Scientist: The target is a DUF1311 domain-containing protein from Acinetobacter: MEFEKILISKFGLGLLMIVMSNLSYAELVQKLSQTQYDQRLQQYTVQINETKKVLDDPSAKSDAATQKHAFCTRLKVYQQIADMSQANIKLGGANIMLMAANSFLERQKQSFTDSGMTEQVFCAASKVEH

The starting antibody Fv, numbered sequentially along each chain, is: VH: QVQLQESGPGLVKPSETLSLTCTVSGFSVSRNNLHWVRQAPGKGLEWLGVIDLYGNTNYNTPFTSRLTISVDTSKNQFSLKLSSVTAADTAVYYCARTLDLALAHWGQGTLVTVSS VL: EIVLTQSPDFQSVTPKEKVTITCRASQSVSKYLHWYQQKPDQSPKLLIKHASTLVSGIPSRFSGSGSGTDFTLTINSLEAEDAATYYCQQPYYMPYTFGQGTKLEIK

Computed backbone of the complex, before any changes:
């Protein structure tokens, strides 16, 4: 299940505002209207797309620290999408976004386990915004 | 090969609990979204609910107070319990698995009759 | 919750003819609409996912189209084994809902 295809099919253009700070856990679990949910999902899409420029573009020239930061940001954003979608499961598309985000997160968890690493250890050095 | 198979009593008395088990092979219950769907004789399909890979459940509105879906990972099974049944709960019950957001794999179905 | 209304409820069709079945959703479900075939005494079988994607192993005479609220299943040149009941289904909103079904018989 490709998360990016789901986001593209649901949304058009919208770089209205980028939220520079992460929302608290309480804000992530609040009940939203359909419009609020779609707007928040669009904001997360922008953040994911920024990580694609670093991680998924073969012509990108970025160092390992920048790549690690982008990857750990991507993990955090997918977790935020999962939490928001679960709290708002009755909204259109929320169950789909939850399944897509959880599928990605489970694949990454399995990759960490296979390598003998945890997300907590791998991403701990990138928690500080440099 | 992926297979799902429903099992349980074919006859249940009114007011009792209907209990069914779906035994699966070819995939793990702990890594899939798993559904129950039913079909009254001569009628259409009715979605009952889902359990996701984290154990979260979502039930169709008429069943929220009577339906329990659960997983037994050690037996690679998931189950349905529907309490306080009436004749209106007589149906063929199917278990099913999501693949790519669609119900791609289905069991054979089992008829449950609610009668005295 | 989303109501899916299929049309027609029943159709008797001559082999080799083109058959069109429609599904109308009470609210937009985007592209998230699936089609199932159910033959007598059998489990439903997924034919088309996401409005238009034909499932592997399904004959190419089946196709789907639409998005939003209006969807169509087409059987191009009907075969005898296509006699069945057809259901549309949406996973976009919880709870999942099915259309009431379209029964297709061969003359």
């Amino acid at each position: 299940m490709e998360f990016e295809k789901i986001l593209i099919s649901k949304f058009g253009l919208g770089l209205l505002m980028i939220v520079m700070s992460n929302l608290s856990y309480a804000e992530l679990v609040q009940k939203l209207s359909q419009t609020q949910y779609d707007q928040r999902l669009q904001q997360y899409t922008v953040q994911i797309n920024e990580t694609k420029k670093v991680l998924d573009d073969p012509s990108a020239k970025s160092d390992a620290a920048t790549q690690k930061h982008a990857f750990c940001t991507r993990l955090k954003v997918y977790q935020q999408i999962a939490d928001m979608s679960q709290a708002n499961i009755k909204l259109g598309g929320a169950n789909i976004m939850l399944m897509a985000a959880n599928s990605f997160l489970e694949r990454q968890k399995q990759s960490f386990t296979d390598s003998g690493m945890t997300e907590q250890v791998f991403c701990a050095a990138s928690k500080v915004e440099h | 090969q992926v297979q799902l198979q429903e099992s349980g009593p074919g006859l249940v008395k009114p007011s009792e609990t209907l209990s069914l088990t779906c035994t699966v092979s070819g995939f793990s219950v702990s890594r899939n979204n798993l559904h129950w769907v039913r079909q009254a004789p001569g009628k259409g399909l009715e979605w009952l609910g889902v359990i996701d890979l984290y154990g979260n459940t979502n039930y169709n509105t008429p069943f929220t107070s009577r339906l329990t879906i659960s997983v037994d990972t050690s037996k690679n099974q998931f189950s349905l319990k529907l309490s306080s049944v009436t004749a209106a709960d007589t149906a063929v019950y199917y278990c099913a698995r999501t693949l790519d957001l669609a119900l791609a794999h289905w069991g054979q179905g089992t008829l449950v009759t609610v009668s005295s | 919750e989303i109501v899916l209304t299929q049309s027609p409820d029943f159709q008797s069709v001559t082999p080799k003819e083109k058959v069109t079945i429609t599904c109308r959703a009470s609210q937009s479900v985007s592209k998230y609409l699936h089609w199932y075939q159910q033959k007598p005494d059998q489990s439903p079988k997924l034919l088309i996912k996401h409005a238009s994607t034909l499932v592997s192993g399904i004959p190419s005479r089946f196709s789907g189209s639409g998005s939003g609220t209006d969807f169509t299943l087409t059987i191009n040149s009907l075969e005898a084994e296509d006699a069945a009941t057809y259901y549309c289904q949406q996973p976009y909103y919880m709870p999942y809902t099915f259309g009431q079904g379209t029964k297709l018989e061969i003359k």

Where do they meet?

Colleague: Mainly along a target loop, Ile89 to Gly93, and the following helix, which carries Asn95, Ile96 and Met99. Every structure and binding outcome here is a prediction from modeled complexes, not a measurement.

Scientist: Take light Y92Q with light Y96S. Tyr92 lies against target Gly92 and Gly93 and hydrogen-bonds to Lys10, Gly93 and Asn95; Tyr96 also bonds to Asn95. Which binds more tightly, this variant or the start?

Colleague: The start, by a wide predicted margin, so it remains the working design. The variant has no reliable pose. Losing both rings may undermine the grip around target Asn95, though their effects can't be separated.

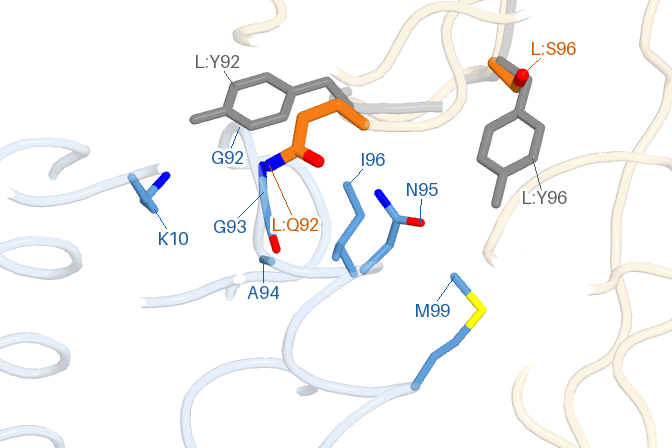
Light Y92Q and Y96S are overlaid on the earlier pose, with old side chains gray, new ones orange, and target residues, including Gly93 and Asn95, blue. Dashes in these pictures mark polar contacts in a single prediction; some don't hold up in repeat predictions, and the text doesn't count them.

Scientist: What's the likely effect of heavy N33D with light K31N? Asn33 rests on target Met99, while Lys31 has no steady contact.

Colleague: Likely a loss in binding, and the pose is uncertain. A charge beside hydrophobic Met99 could be costly, but neither replacement is tested alone.

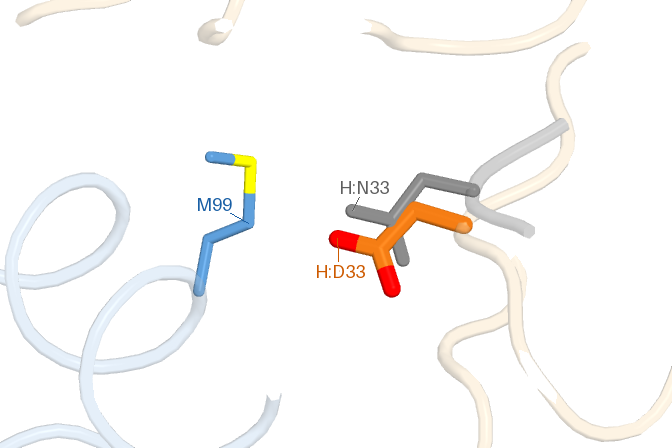
Heavy N33D is shown with target Met99.

Scientist: I'm thinking about heavy R31Y with heavy Y59E. Arg31 grazes target Gln110, and Tyr59 grazes Lys90. Worth it?

Colleague: Not for binding; no real change is expected. Tyr31 just reaches target Glu106 and Gln110, and Glu59 makes no steady contact. Both seem peripheral.

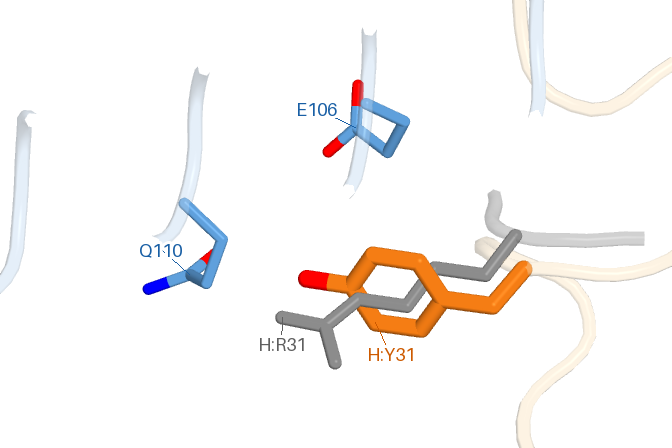
Heavy R31Y is shown with target Glu106 and Gln110.

Scientist: Light K31L with light Y92D replaces the noncontacting lysine and the tyrosine on the target's glycines. Does this variant or the working design bind more tightly?

Colleague: The working design is predicted to be far tighter. The variant can't be placed confidently. Aspartate may cover the glycines poorly compared with a flat ring, although Leu31 could contribute.

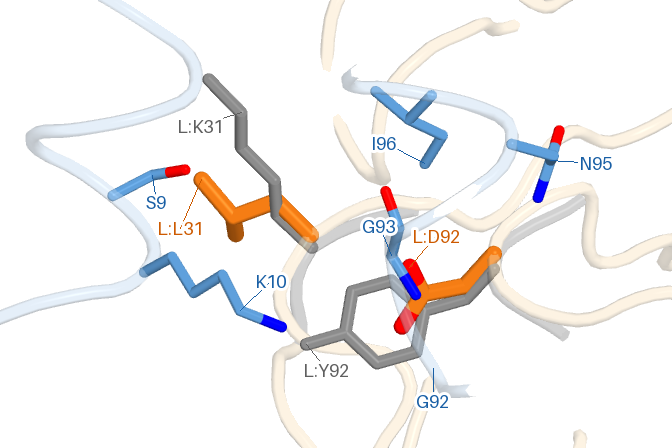
Light Y92D and K31L are overlaid on the earlier pose near target Lys10, Gly92 and Gly93.

Scientist: Light Met94 sits against target Asn95. What would M94S do?

Colleague: Likely cause a large loss in binding, with no dependable pose. Serine is probably too small and polar to replace methionine's packing.

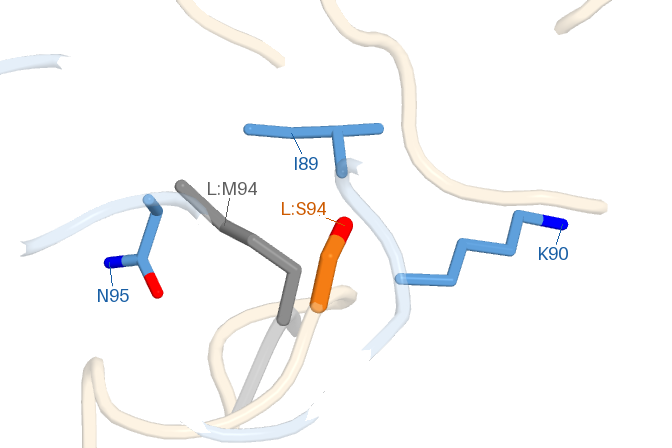
Light M94S is shown with target Ile89, Lys90 and Asn95.

Scientist: Is heavy R31S with heavy N56Q worthwhile? Arg31 brushes target Gln110, and Asn56 hydrogen-bonds to Gln86.

Colleague: Not for binding, which is predicted to stay about level. Ser31 has no steady contact and Gln56 only skims Gln86, suggesting that hydrogen bond contributes little.

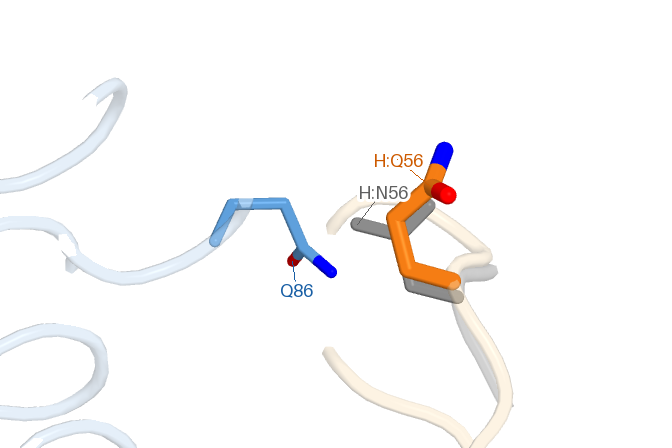
Heavy N56Q is shown with target Gln86.

Scientist: Light Tyr32 hydrogen-bonds to target Ser9 and leans on Ile96. Compare Y32P with the working design: which is tighter?

Colleague: Neither; they look equivalent in the predictions. Proline loses the Ser9 bond but still meets Ile96, which may be the contact that matters.

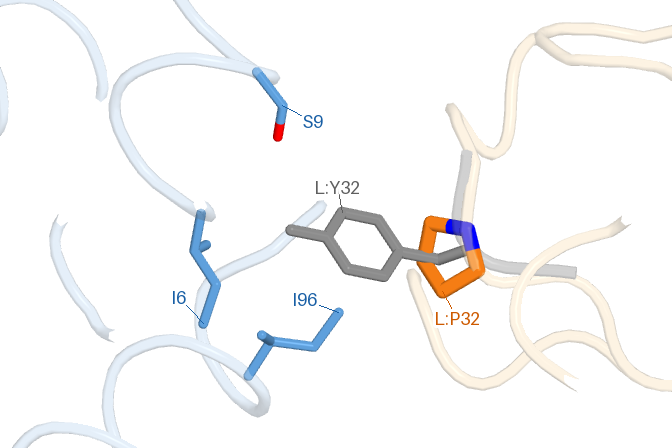
Light Y32P is shown with target Ile6, Ser9 and Ile96.

Scientist: Heavy Leu53 rests against target Glu106. What's the likely effect of L53N?

Colleague: Likely no real change. Asparagine makes no lasting contact, so that packing appears dispensable.

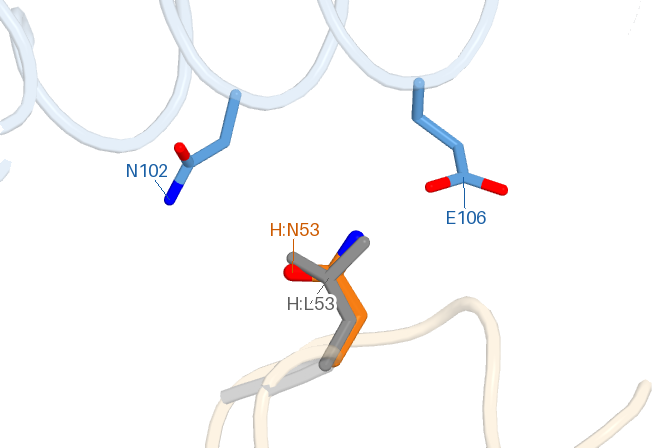
Heavy L53N is shown with target Asn102 and Glu106.

Scientist: How about light Y32T with light Y93P? Tyr32 meets target Ser9 and Ile96, and Tyr93 lies on Leu91 and Gly92. Worth making?

Colleague: Probably not; binding is predicted to fall sharply, and no clear pose emerges. Since position 32 tolerates proline, I suspect Pro93 removes packing or distorts its loop, but Thr32 isn't cleared.

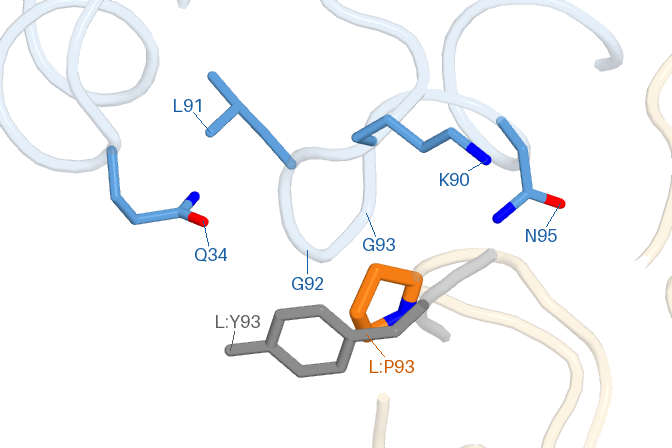
Light Y93P is overlaid on the earlier pose near target Leu91 and Gly92.

Scientist: Heavy Tyr54 contacts target Asn102. Which binds more tightly, Y54R or the working design, still our starting sequence?

Colleague: The Y54R variant, by prediction, and it becomes the working design. Arginine keeps the Asn102 contact and forms a salt bridge with target Asp83, a plausible source of the gain. Elsewhere, light Pro91 picks up target Ile96, while light Tyr92 loses its backbone bond to Asn95.

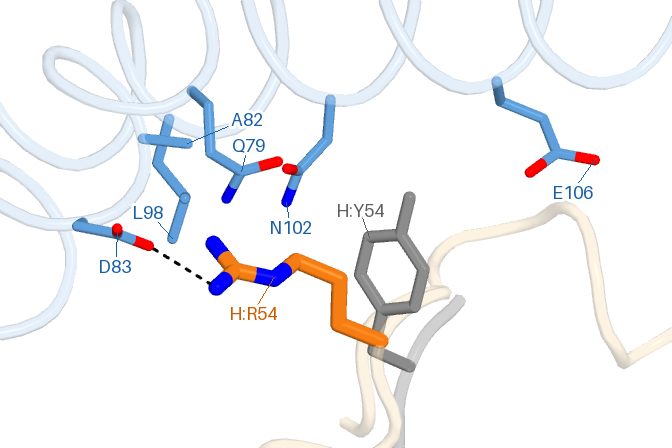
Heavy Y54R is shown with target Gln79, Asp83 and Asn102.

Scientist: Heavy Asn56 now both presses against and hydrogen-bonds to target Gln86. What should I expect from N56H?

Colleague: Likely no real change in binding, so Asn56 stays. Histidine keeps the packing without the bond, again suggesting that bond is optional.

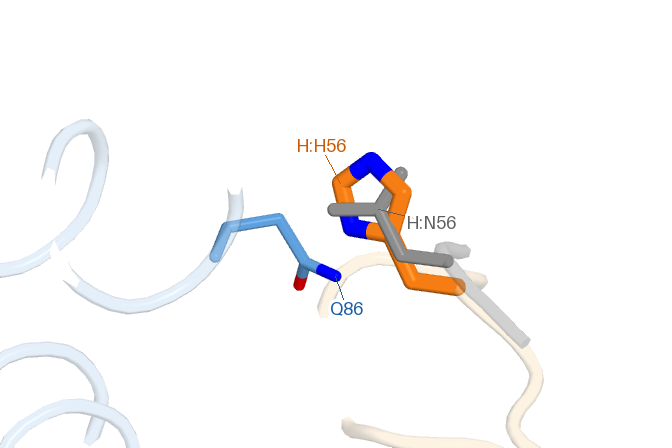
Heavy N56H is shown with target Gln86.

Scientist: Heavy Leu101 sits on target Ile96 and Met99. Is L101F worth it?

Colleague: Probably, yes. A gain in binding is predicted, and it joins the working design. Phenylalanine meets the same residues, perhaps covering that hydrophobic surface more fully. Heavy Arg31 also settles against target Gln110.

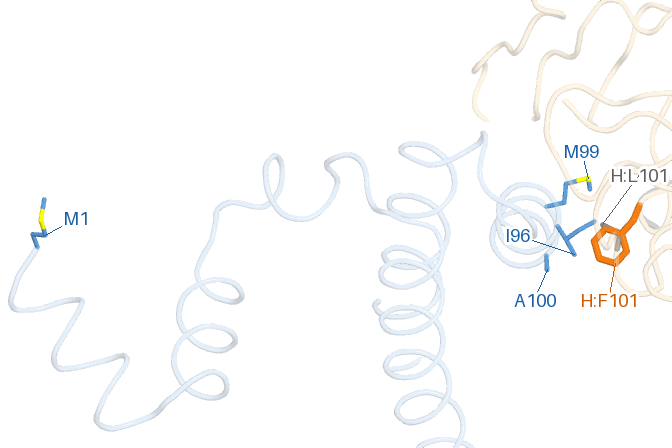
Heavy L101F is shown with target Ile96, Met99 and Ala100.

Scientist: Consider heavy R54N with light Y92G. Arg54 pairs with target Asp83 and touches Asn102; Tyr92 covers both glycines and bonds backbone to backbone with Gly93. Which is tighter, variant or working design?

Colleague: The working design, by a large computed margin. The variant's pose is unresolved. Losing the salt bridge, losing the ring or loosening the loop with glycine could each contribute.

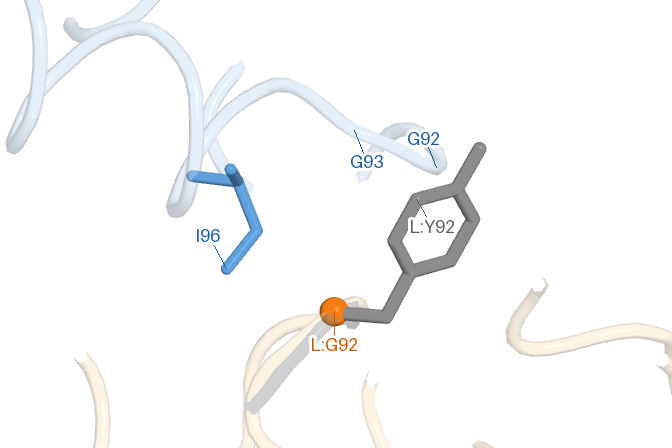
Light Y92G is shown with target Gly92, Gly93 and Ile96.

Scientist: What's the likely effect of heavy D52F with light Y32W? Asp52 only grazes target Gln86, Leu98 and Asn102, while Tyr32 rests on Ile96.

Colleague: Likely a gain in binding, and both carry forward. Phe52 nestles against target Ile89, Leu98 and Met99, and Trp32 keeps Ile96. Heavy Thr98 and light Tyr96 gain packing, while heavy Arg31 and light Met94 lose some and heavy Asn56 loses its hydrogen bond. Trading a charge for a ring beside hydrophobic residues is a reasonable explanation, but tryptophan may share the credit.

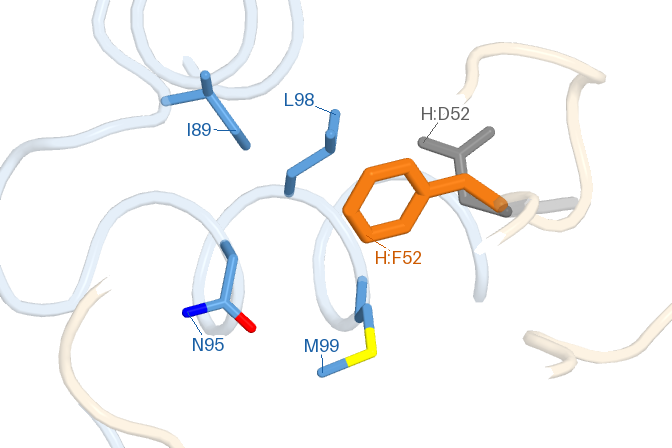
Heavy D52F is shown near target Ile89, Leu98 and Met99, with the old binder overlaid on the new pose.

Scientist: Light Tyr96 hydrogen-bonds to target Asn95 and lies against it. Is Y96D worth making?

Colleague: Probably not; a steep drop in binding is predicted. Aspartate hardly reaches Asn95, which likely explains it. Heavy Phe52 also loses target Ile89 and heavy Thr98 loses Met99, and contacts regained elsewhere apparently don't compensate.

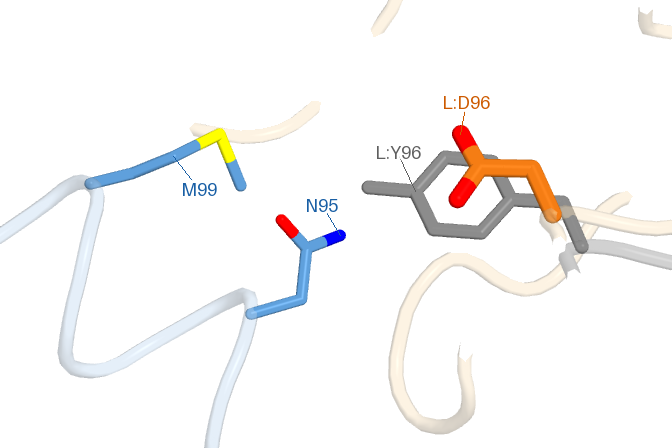
Light Y96D is shown with target Asn95 and Met99.

Scientist: Which design ranks highest overall?

Colleague: The one with heavy D52F, Y54R and L101F plus light Y32W, predicted to bind far better than the start: VH: QVQLQESGPGLVKPSETLSLTCTVSGFSVSRNNLHWVRQAPGKGLEWLGVIFLRGNTNYNTPFTSRLTISVDTSKNQFSLKLSSVTAADTAVYYCARTLDFALAHWGQGTLVTVSS VL: EIVLTQSPDFQSVTPKEKVTITCRASQSVSKWLHWYQQKPDQSPKLLIKHASTLVSGIPSRFSGSGSGTDFTLTINSLEAEDAATYYCQQPYYMPYTFGQGTKLEIK

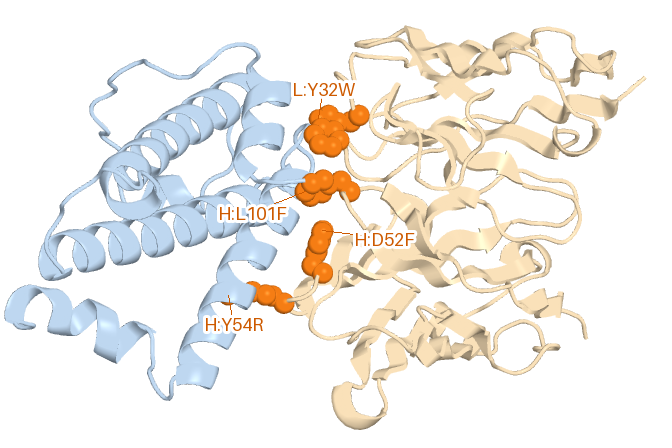
The final complex has the target pale blue, the binder pale orange, and side chains that differ from the start as orange spheres.

Scientist: So what does this target want from a binder?

Colleague: The predictions favor keeping light Tyr92, Tyr93, Met94 and Tyr96, large side chains that fit against the target's loop and Asn95. The evidence is cleanest for 94 and 96, each replaced alone. On the heavy chain, they favor aromatic rings at 101 and probably 52, covering the hydrophobic patch around target Met99. They also favor arginine at heavy 54, though its polar partner shifts from target Asp83 to Gln79 in the final model.

Light 32 accepts quite different side chains that reach target Ile96, and heavy 31, 53, 56 and 59 tolerate the replacements tried. The predictions argue against small or acidic replacements at light 92, 94 and 96 and, less certainly, proline at light 93 or a negative charge at heavy 33 or 52.